Interviewer: What surface does this minibinder cover on its target, a glutathione S-transferase N-terminal domain-containing protein from Hyphomicrobiales?

The target sequence is: MSDTVFKPSVYLLHGCPFCMKLRLFLLEAKLIDQVDILLVKSDSDELRHVKEKLAVYLPKVGFPTVELTPGQYMAESDDIIAWFAEGAGIDIETLPTFQDFASGIFNRHLGLYRENMQLKQQTT

The starting binder is: NKLKFDDPEFNRLLELFMDELRVFYQFYSEKFVFDVFKEIVSKFGLSEDELREIFEKLIEEYRQ

Designer: It covers a largely helical surface, where target residues M20, L24, L27 and I105 form a hydrophobic patch bordered by charges such as R23, E28, K41 and R108. Two binder helices and their connecting loop lie across it. All structures and effects on binding described here are computed predictions, not laboratory measurements.

Interviewer: How does the first trial, E9P+Y28Q, fare?

Designer: It is predicted to be severely damaging, and the binder has no reliable placement. In the starting design, loop residue Y28 hydrogen-bonds to target H109 and rests against L112, while E9 only grazes the target. Glutamine lacks the ring and proline may disturb helix 1, so either could be responsible.

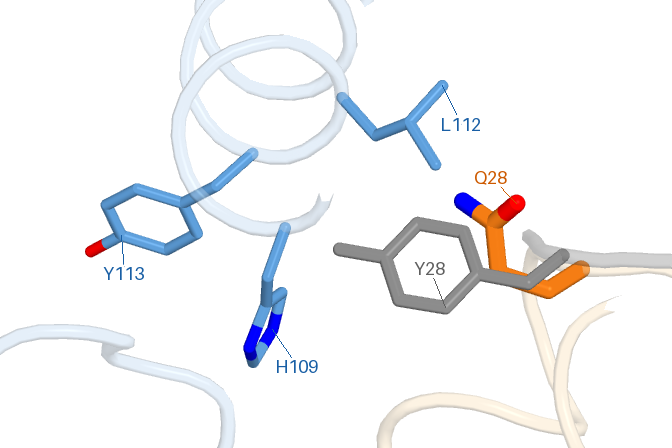
Y28Q is overlaid on the earlier pose, with the old side chain gray, the new one orange and target H109, L112 and Y113 blue. Throughout, dashed lines are the polar contacts of just the one model drawn; the text counts only contacts that most of the models share.

Interviewer: What about L16I+D19P?

Designer: This variant is far less likely to bind, by the model, and yields no convincing complex. Binder L16 ordinarily sits among target M20, R23, L24 and L27, while D19 forms a salt bridge with target R23 and a backbone hydrogen bond to H14. Proline removes the charge and probably distorts helix 1, though the pair does not isolate its effect.

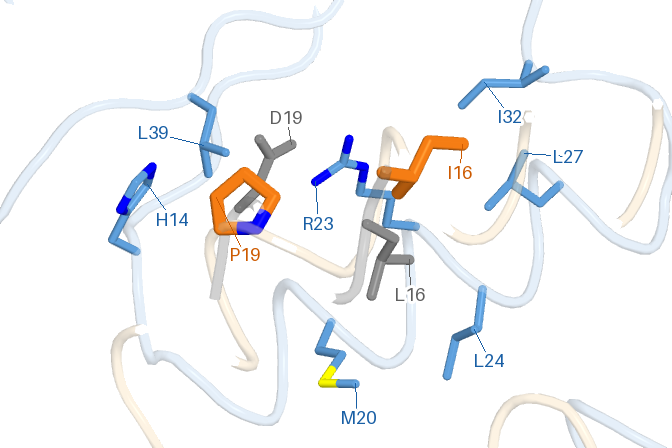
L16I+D19P is overlaid on the earlier pose beside target H14, M20, R23, L24, L27 and L39.

Interviewer: And R22E alone?

Designer: That is predicted to be advantageous. On helix 1, R22 holds a positive charge near target K41, and glutamate turns that likely repulsion into a salt bridge. This variant becomes the current lead, the basis for the next comparison.

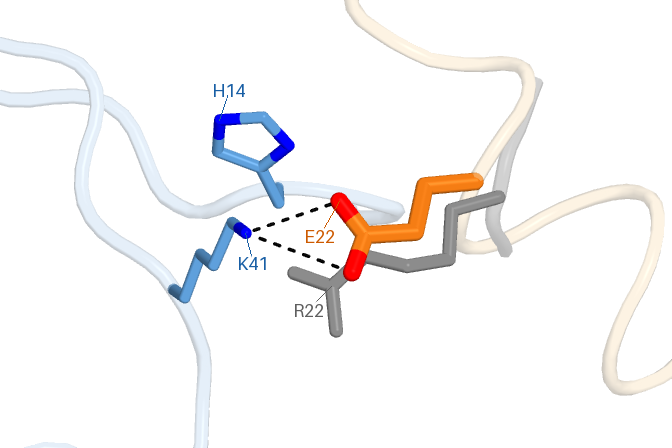
R22E is shown with target H14 and K41.

Interviewer: What does L16I+E39S do on top of that?

Designer: It makes the design more likely to bind, by the model, and both substitutions carry forward. I16 keeps target R23, L24 and L27 but loses M20. On helix 2, S39 stays against target I105 and trades a hydrogen bond to that residue's backbone for one to D100. Removing a negative charge beside this aspartate may help. The result also points to proline as the trouble in L16I+D19P.

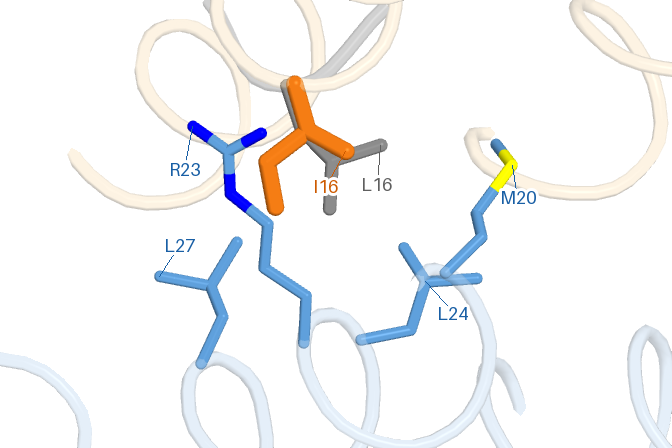
L16I is shown among target M20, R23, L24 and L27.

Interviewer: How about F27E+F32E?

Designer: The pair is predicted to be damaging, so the current lead stands. Binder F32 lies across target I105, R108, H109 and L112. Glutamate keeps only R108, forming a salt bridge with it as binder D35 loses its own. E27 also gives up target N116 and K120. The new charge pair apparently cannot repay the lost packing.

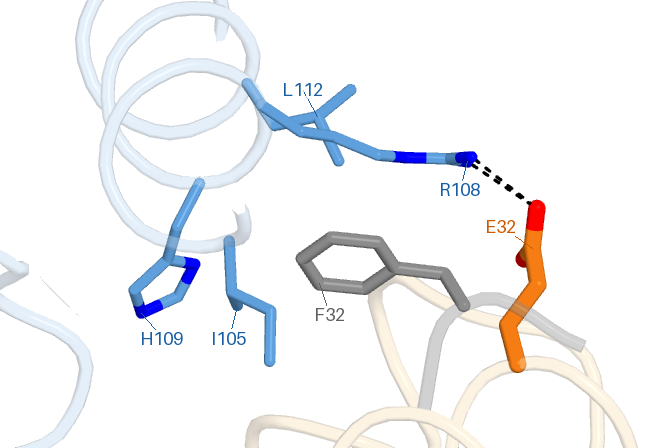
F32E is shown against target I105, R108, H109 and L112.

Interviewer: What happens with I16L+V36P?

Designer: It is far less likely to bind, by the model, with no dependable pose. I16L merely restores the starting residue, so suspicion falls on proline. It replaces a valine touching target I105 and cannot donate the backbone hydrogen bond that helix 2 would use.

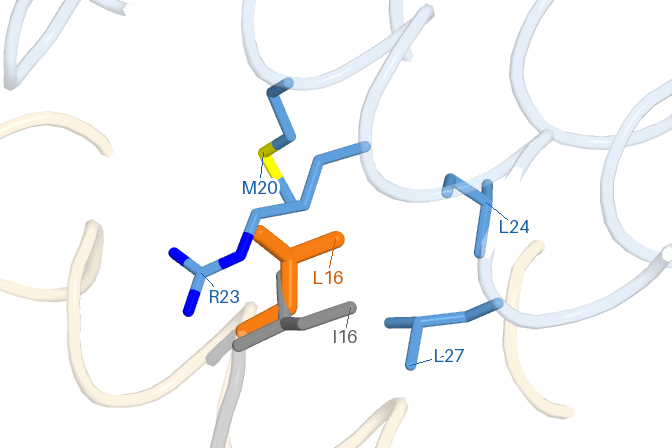
I16L is shown beside target M20, R23, L24 and L27.

Interviewer: And L13I+V36L?

Designer: This is predicted to be advantageous and becomes the current lead. Position 13 still touches target L27, and position 36 still touches target I105. Nearby, binder I40 gains target M20 as F24 loses it, I16 loses target L24, and S39 loses its hydrogen bond. These mixed shifts do not clearly explain the gain.

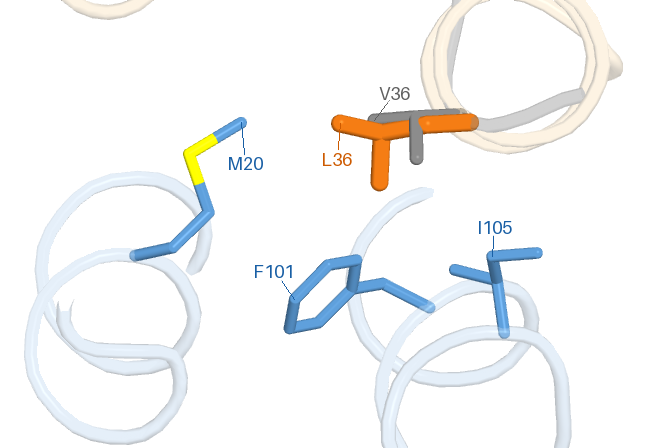
V36L is shown with target M20, F101 and I105.

Interviewer: Where does E9L+K43H come out?

Designer: It is less likely to bind than the current lead, by the model. L9 removes a negative charge near target E28 and contacts both it and L27. However, H43 surrenders the lysine's salt bridge to that same E28, hydrogen-bonding to target T97 instead. Losing the bridge plausibly outweighs the new contacts.

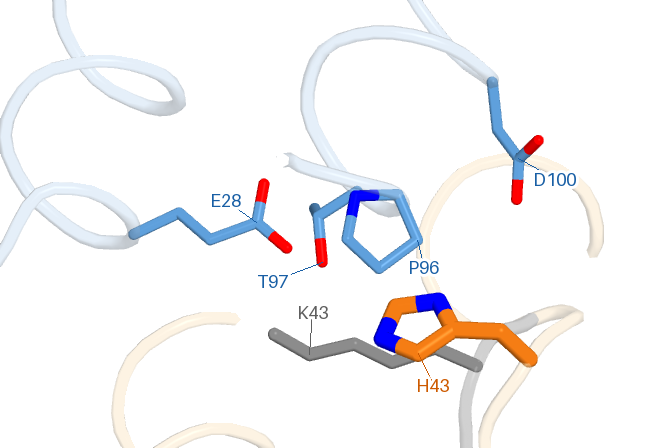
K43H is shown near target E28, P96, T97 and D100.

Interviewer: What about E20D+F32M?

Designer: The design is more likely to bind, by the model, and both substitutions are kept. The shorter D20 preserves the hydrogen bond to the backbone of target G15 and now nestles against G15 and M20. Flexible, nonpolar M32 retains the phenylalanine's partners, while binder Y28 gains hydrogen bonds to target H109 and F24 regains target M20. Either substitution could underlie this seemingly closer fit.

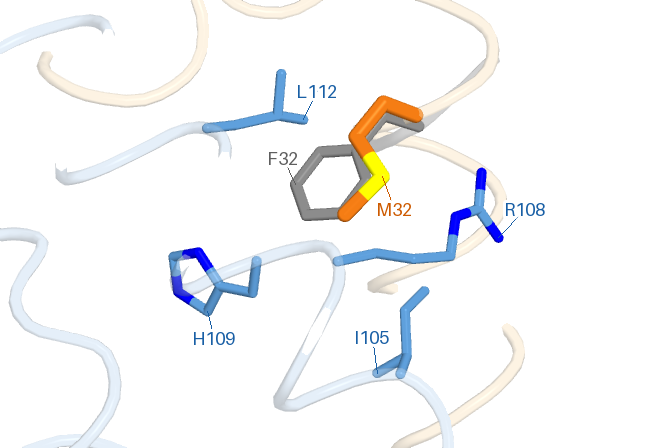
F32M is shown against target I105, R108, H109 and L112.

Interviewer: How does Y28K+M32V compare?

Designer: It is predicted to be damaging. Y28 packs and hydrogen-bonds with target H109 and Y113, whereas lysine finds no lasting partner. The shorter V32 keeps target R108 and L112 but no longer reaches I105 or H109. Both losses thin the coverage of one target helix, and both may contribute.

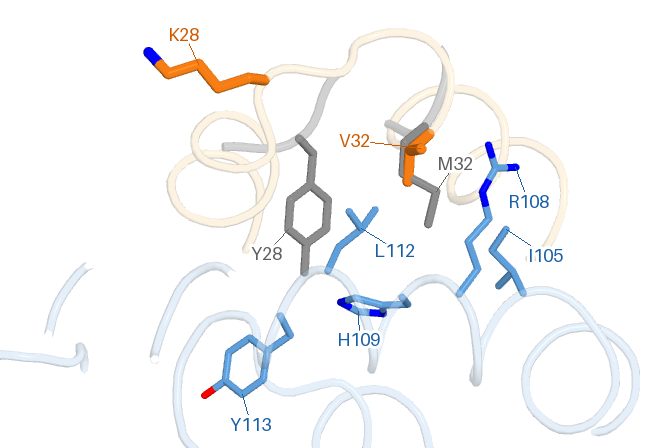
Y28K+M32V is shown with target I105, R108, H109, L112 and Y113.

Interviewer: And E22M+L36Y?

Designer: That variant is far less likely to bind, by the model, and cannot be placed with confidence. Methionine cannot keep the salt bridge to target K41. Binder L36 sits among target F101, I105 and H109, where tyrosine may be too bulky or leave its hydroxyl unsatisfied.

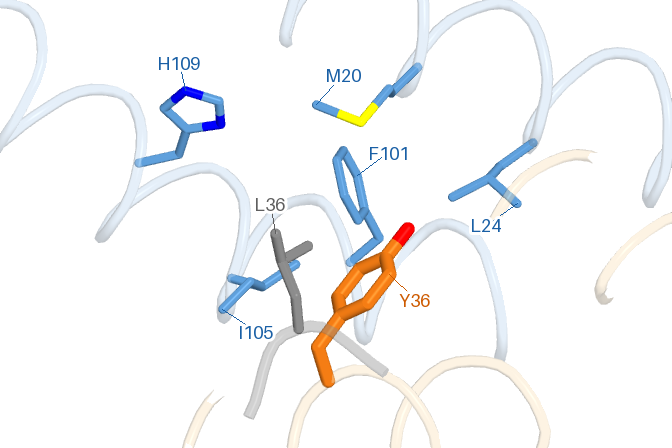
L36Y is shown among target M20, L24, F101, I105 and H109.

Interviewer: What does F27H do?

Designer: It is predicted to be tolerated, with about the same outlook, so the current lead stays. F27, at the end of helix 1, touches target N116, L119 and K120. Histidine keeps only N116, suggesting the other contacts add little.

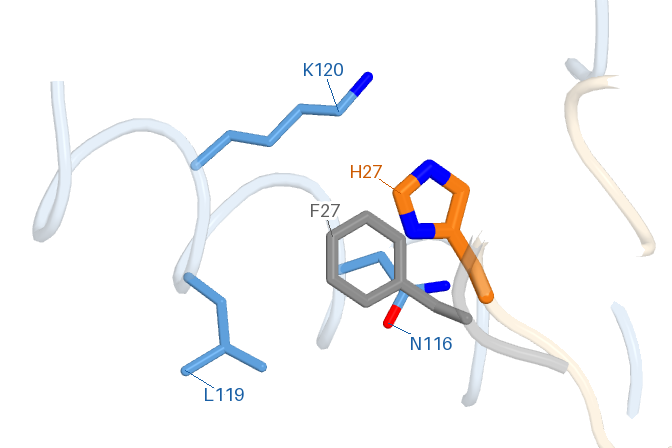
F27H is shown beside target N116, L119 and K120.

Interviewer: How about I16Y+K31Y?

Designer: It is predicted to be severely damaging, leaving no trustworthy pose. I16 fits against target M20, R23 and L27, where a large ring could crowd the interface. K31Y removes a positive charge near target R108, but any benefit is hidden in this pairing.

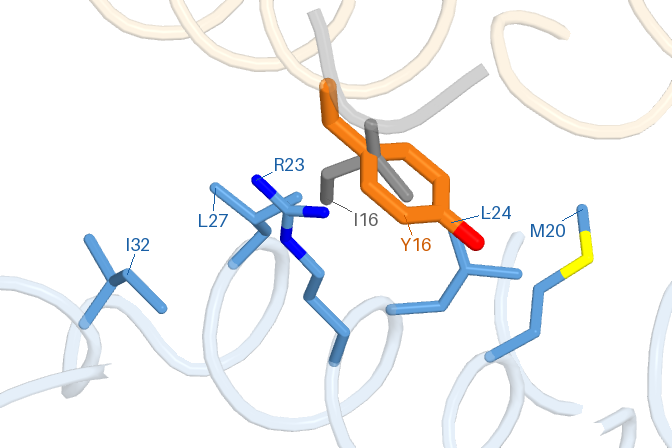
I16Y is shown with target M20, R23, L24, L27 and I32.

Interviewer: What comes of F24L+M32W?

Designer: The design is far less likely to bind, by the model, and its placement becomes uncertain. Binder F24 spans target M20 and H109, and M32 also lies against H109 and its neighbors. Leucine may underfill one site, or tryptophan may overfill the other.

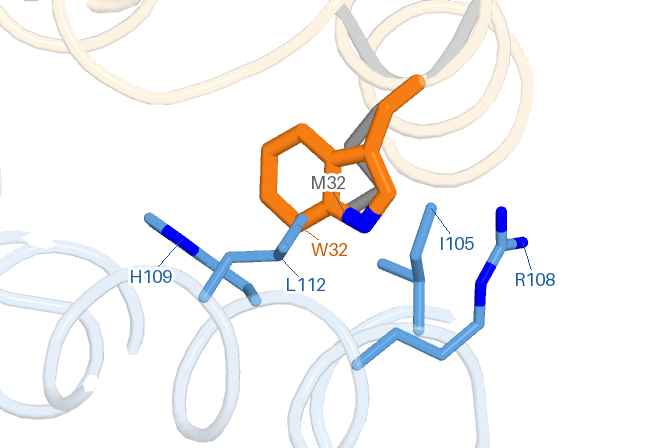
M32W is overlaid on the earlier pose against target I105, R108, H109 and L112.

Interviewer: And D19Y+Y28S?

Designer: This pair is predicted to be damaging. Y19 keeps the backbone hydrogen bond to target H14 but loses the salt bridge to R23, and binder E22 loses its bridge too. S28 only brushes target L112, abandoning the tyrosine's hydrogen bonds. Binder F27 picks up target H109 and Y113, apparently without making up the difference.

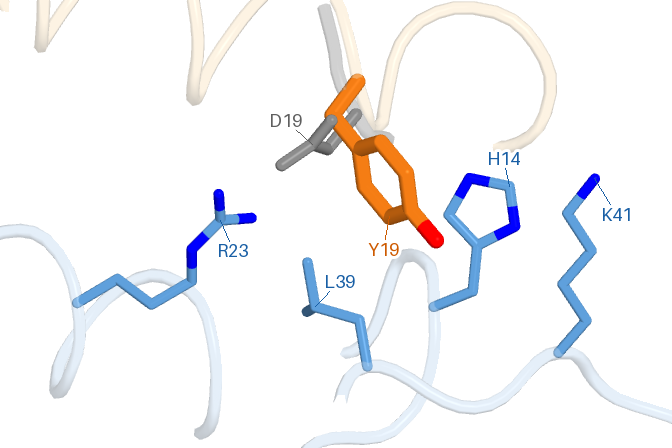
D19Y is shown near target H14, R23, L39 and K41.

Interviewer: What about F27N?

Designer: It is about as likely to bind, by the model, and is not carried forward. Like histidine, asparagine retains only target N116. Binder D20 gains a hydrogen bond to target H14, while Y28 loses those to the target backbone. Position 27 seems not to need a ring.

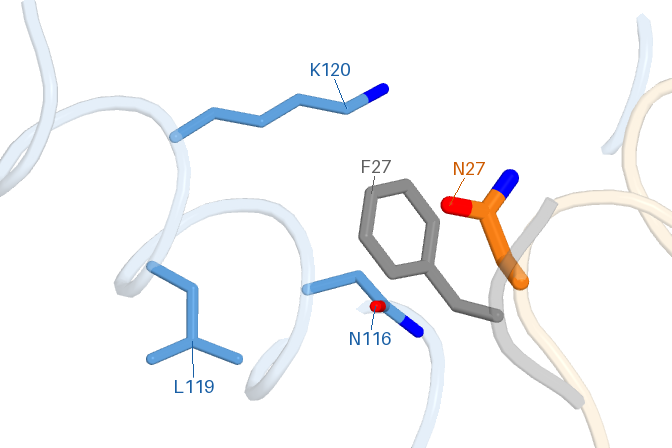
F27N is shown beside target N116, L119 and K120.

Interviewer: Which design ranks highest overall?

Designer: The current lead, carrying L13I+L16I+E20D+R22E+F32M+V36L+E39S. It is far more likely to bind than the start, by the model, and its interface is confidently predicted.

Its sequence is: NKLKFDDPEFNRILEIFMDDLEVFYQFYSEKMVFDLFKSIVSKFGLSEDELREIFEKLIEEYRQ

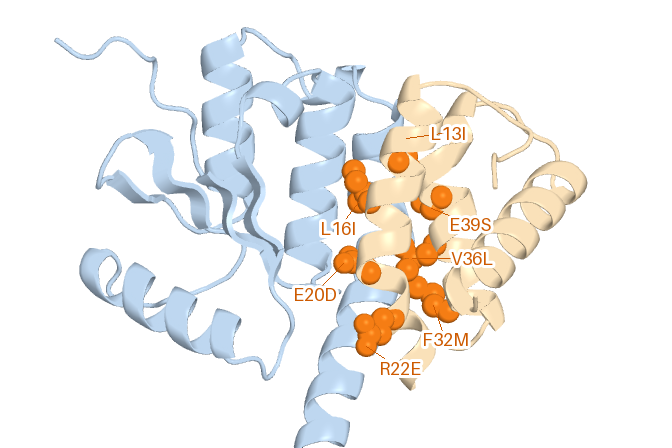
The final complex shows the target in pale blue and the binder in pale orange, with side chains that differ from the start as orange spheres.

Interviewer: So what does this target want from a binder?

Designer: The predictions favor a nonpolar center of moderately sized side chains: binder I13 and I16 against target L27, M32 and L36 around target I105, and F24 between target M20 and H109. In the loop, they favor tyrosine at 28, which both packs and hydrogen-bonds with target H109.

Around that center, they favor complementary charges, with binder D19, E22, D35 and K43 facing target R23, K41, R108 and E28 respectively. Short polar residues suit binder positions 20 and 39, and 27 accepts phenylalanine, histidine or asparagine. Only 22 and 27 are varied alone, so the other preferences are inferred from pairs and contacts.

They disfavor proline within the helices, tyrosine at 16 or 36, tryptophan, glutamate or valine at 32, a positive charge facing target K41, and substitutions that give up the loop tyrosine or the bordering salt bridges.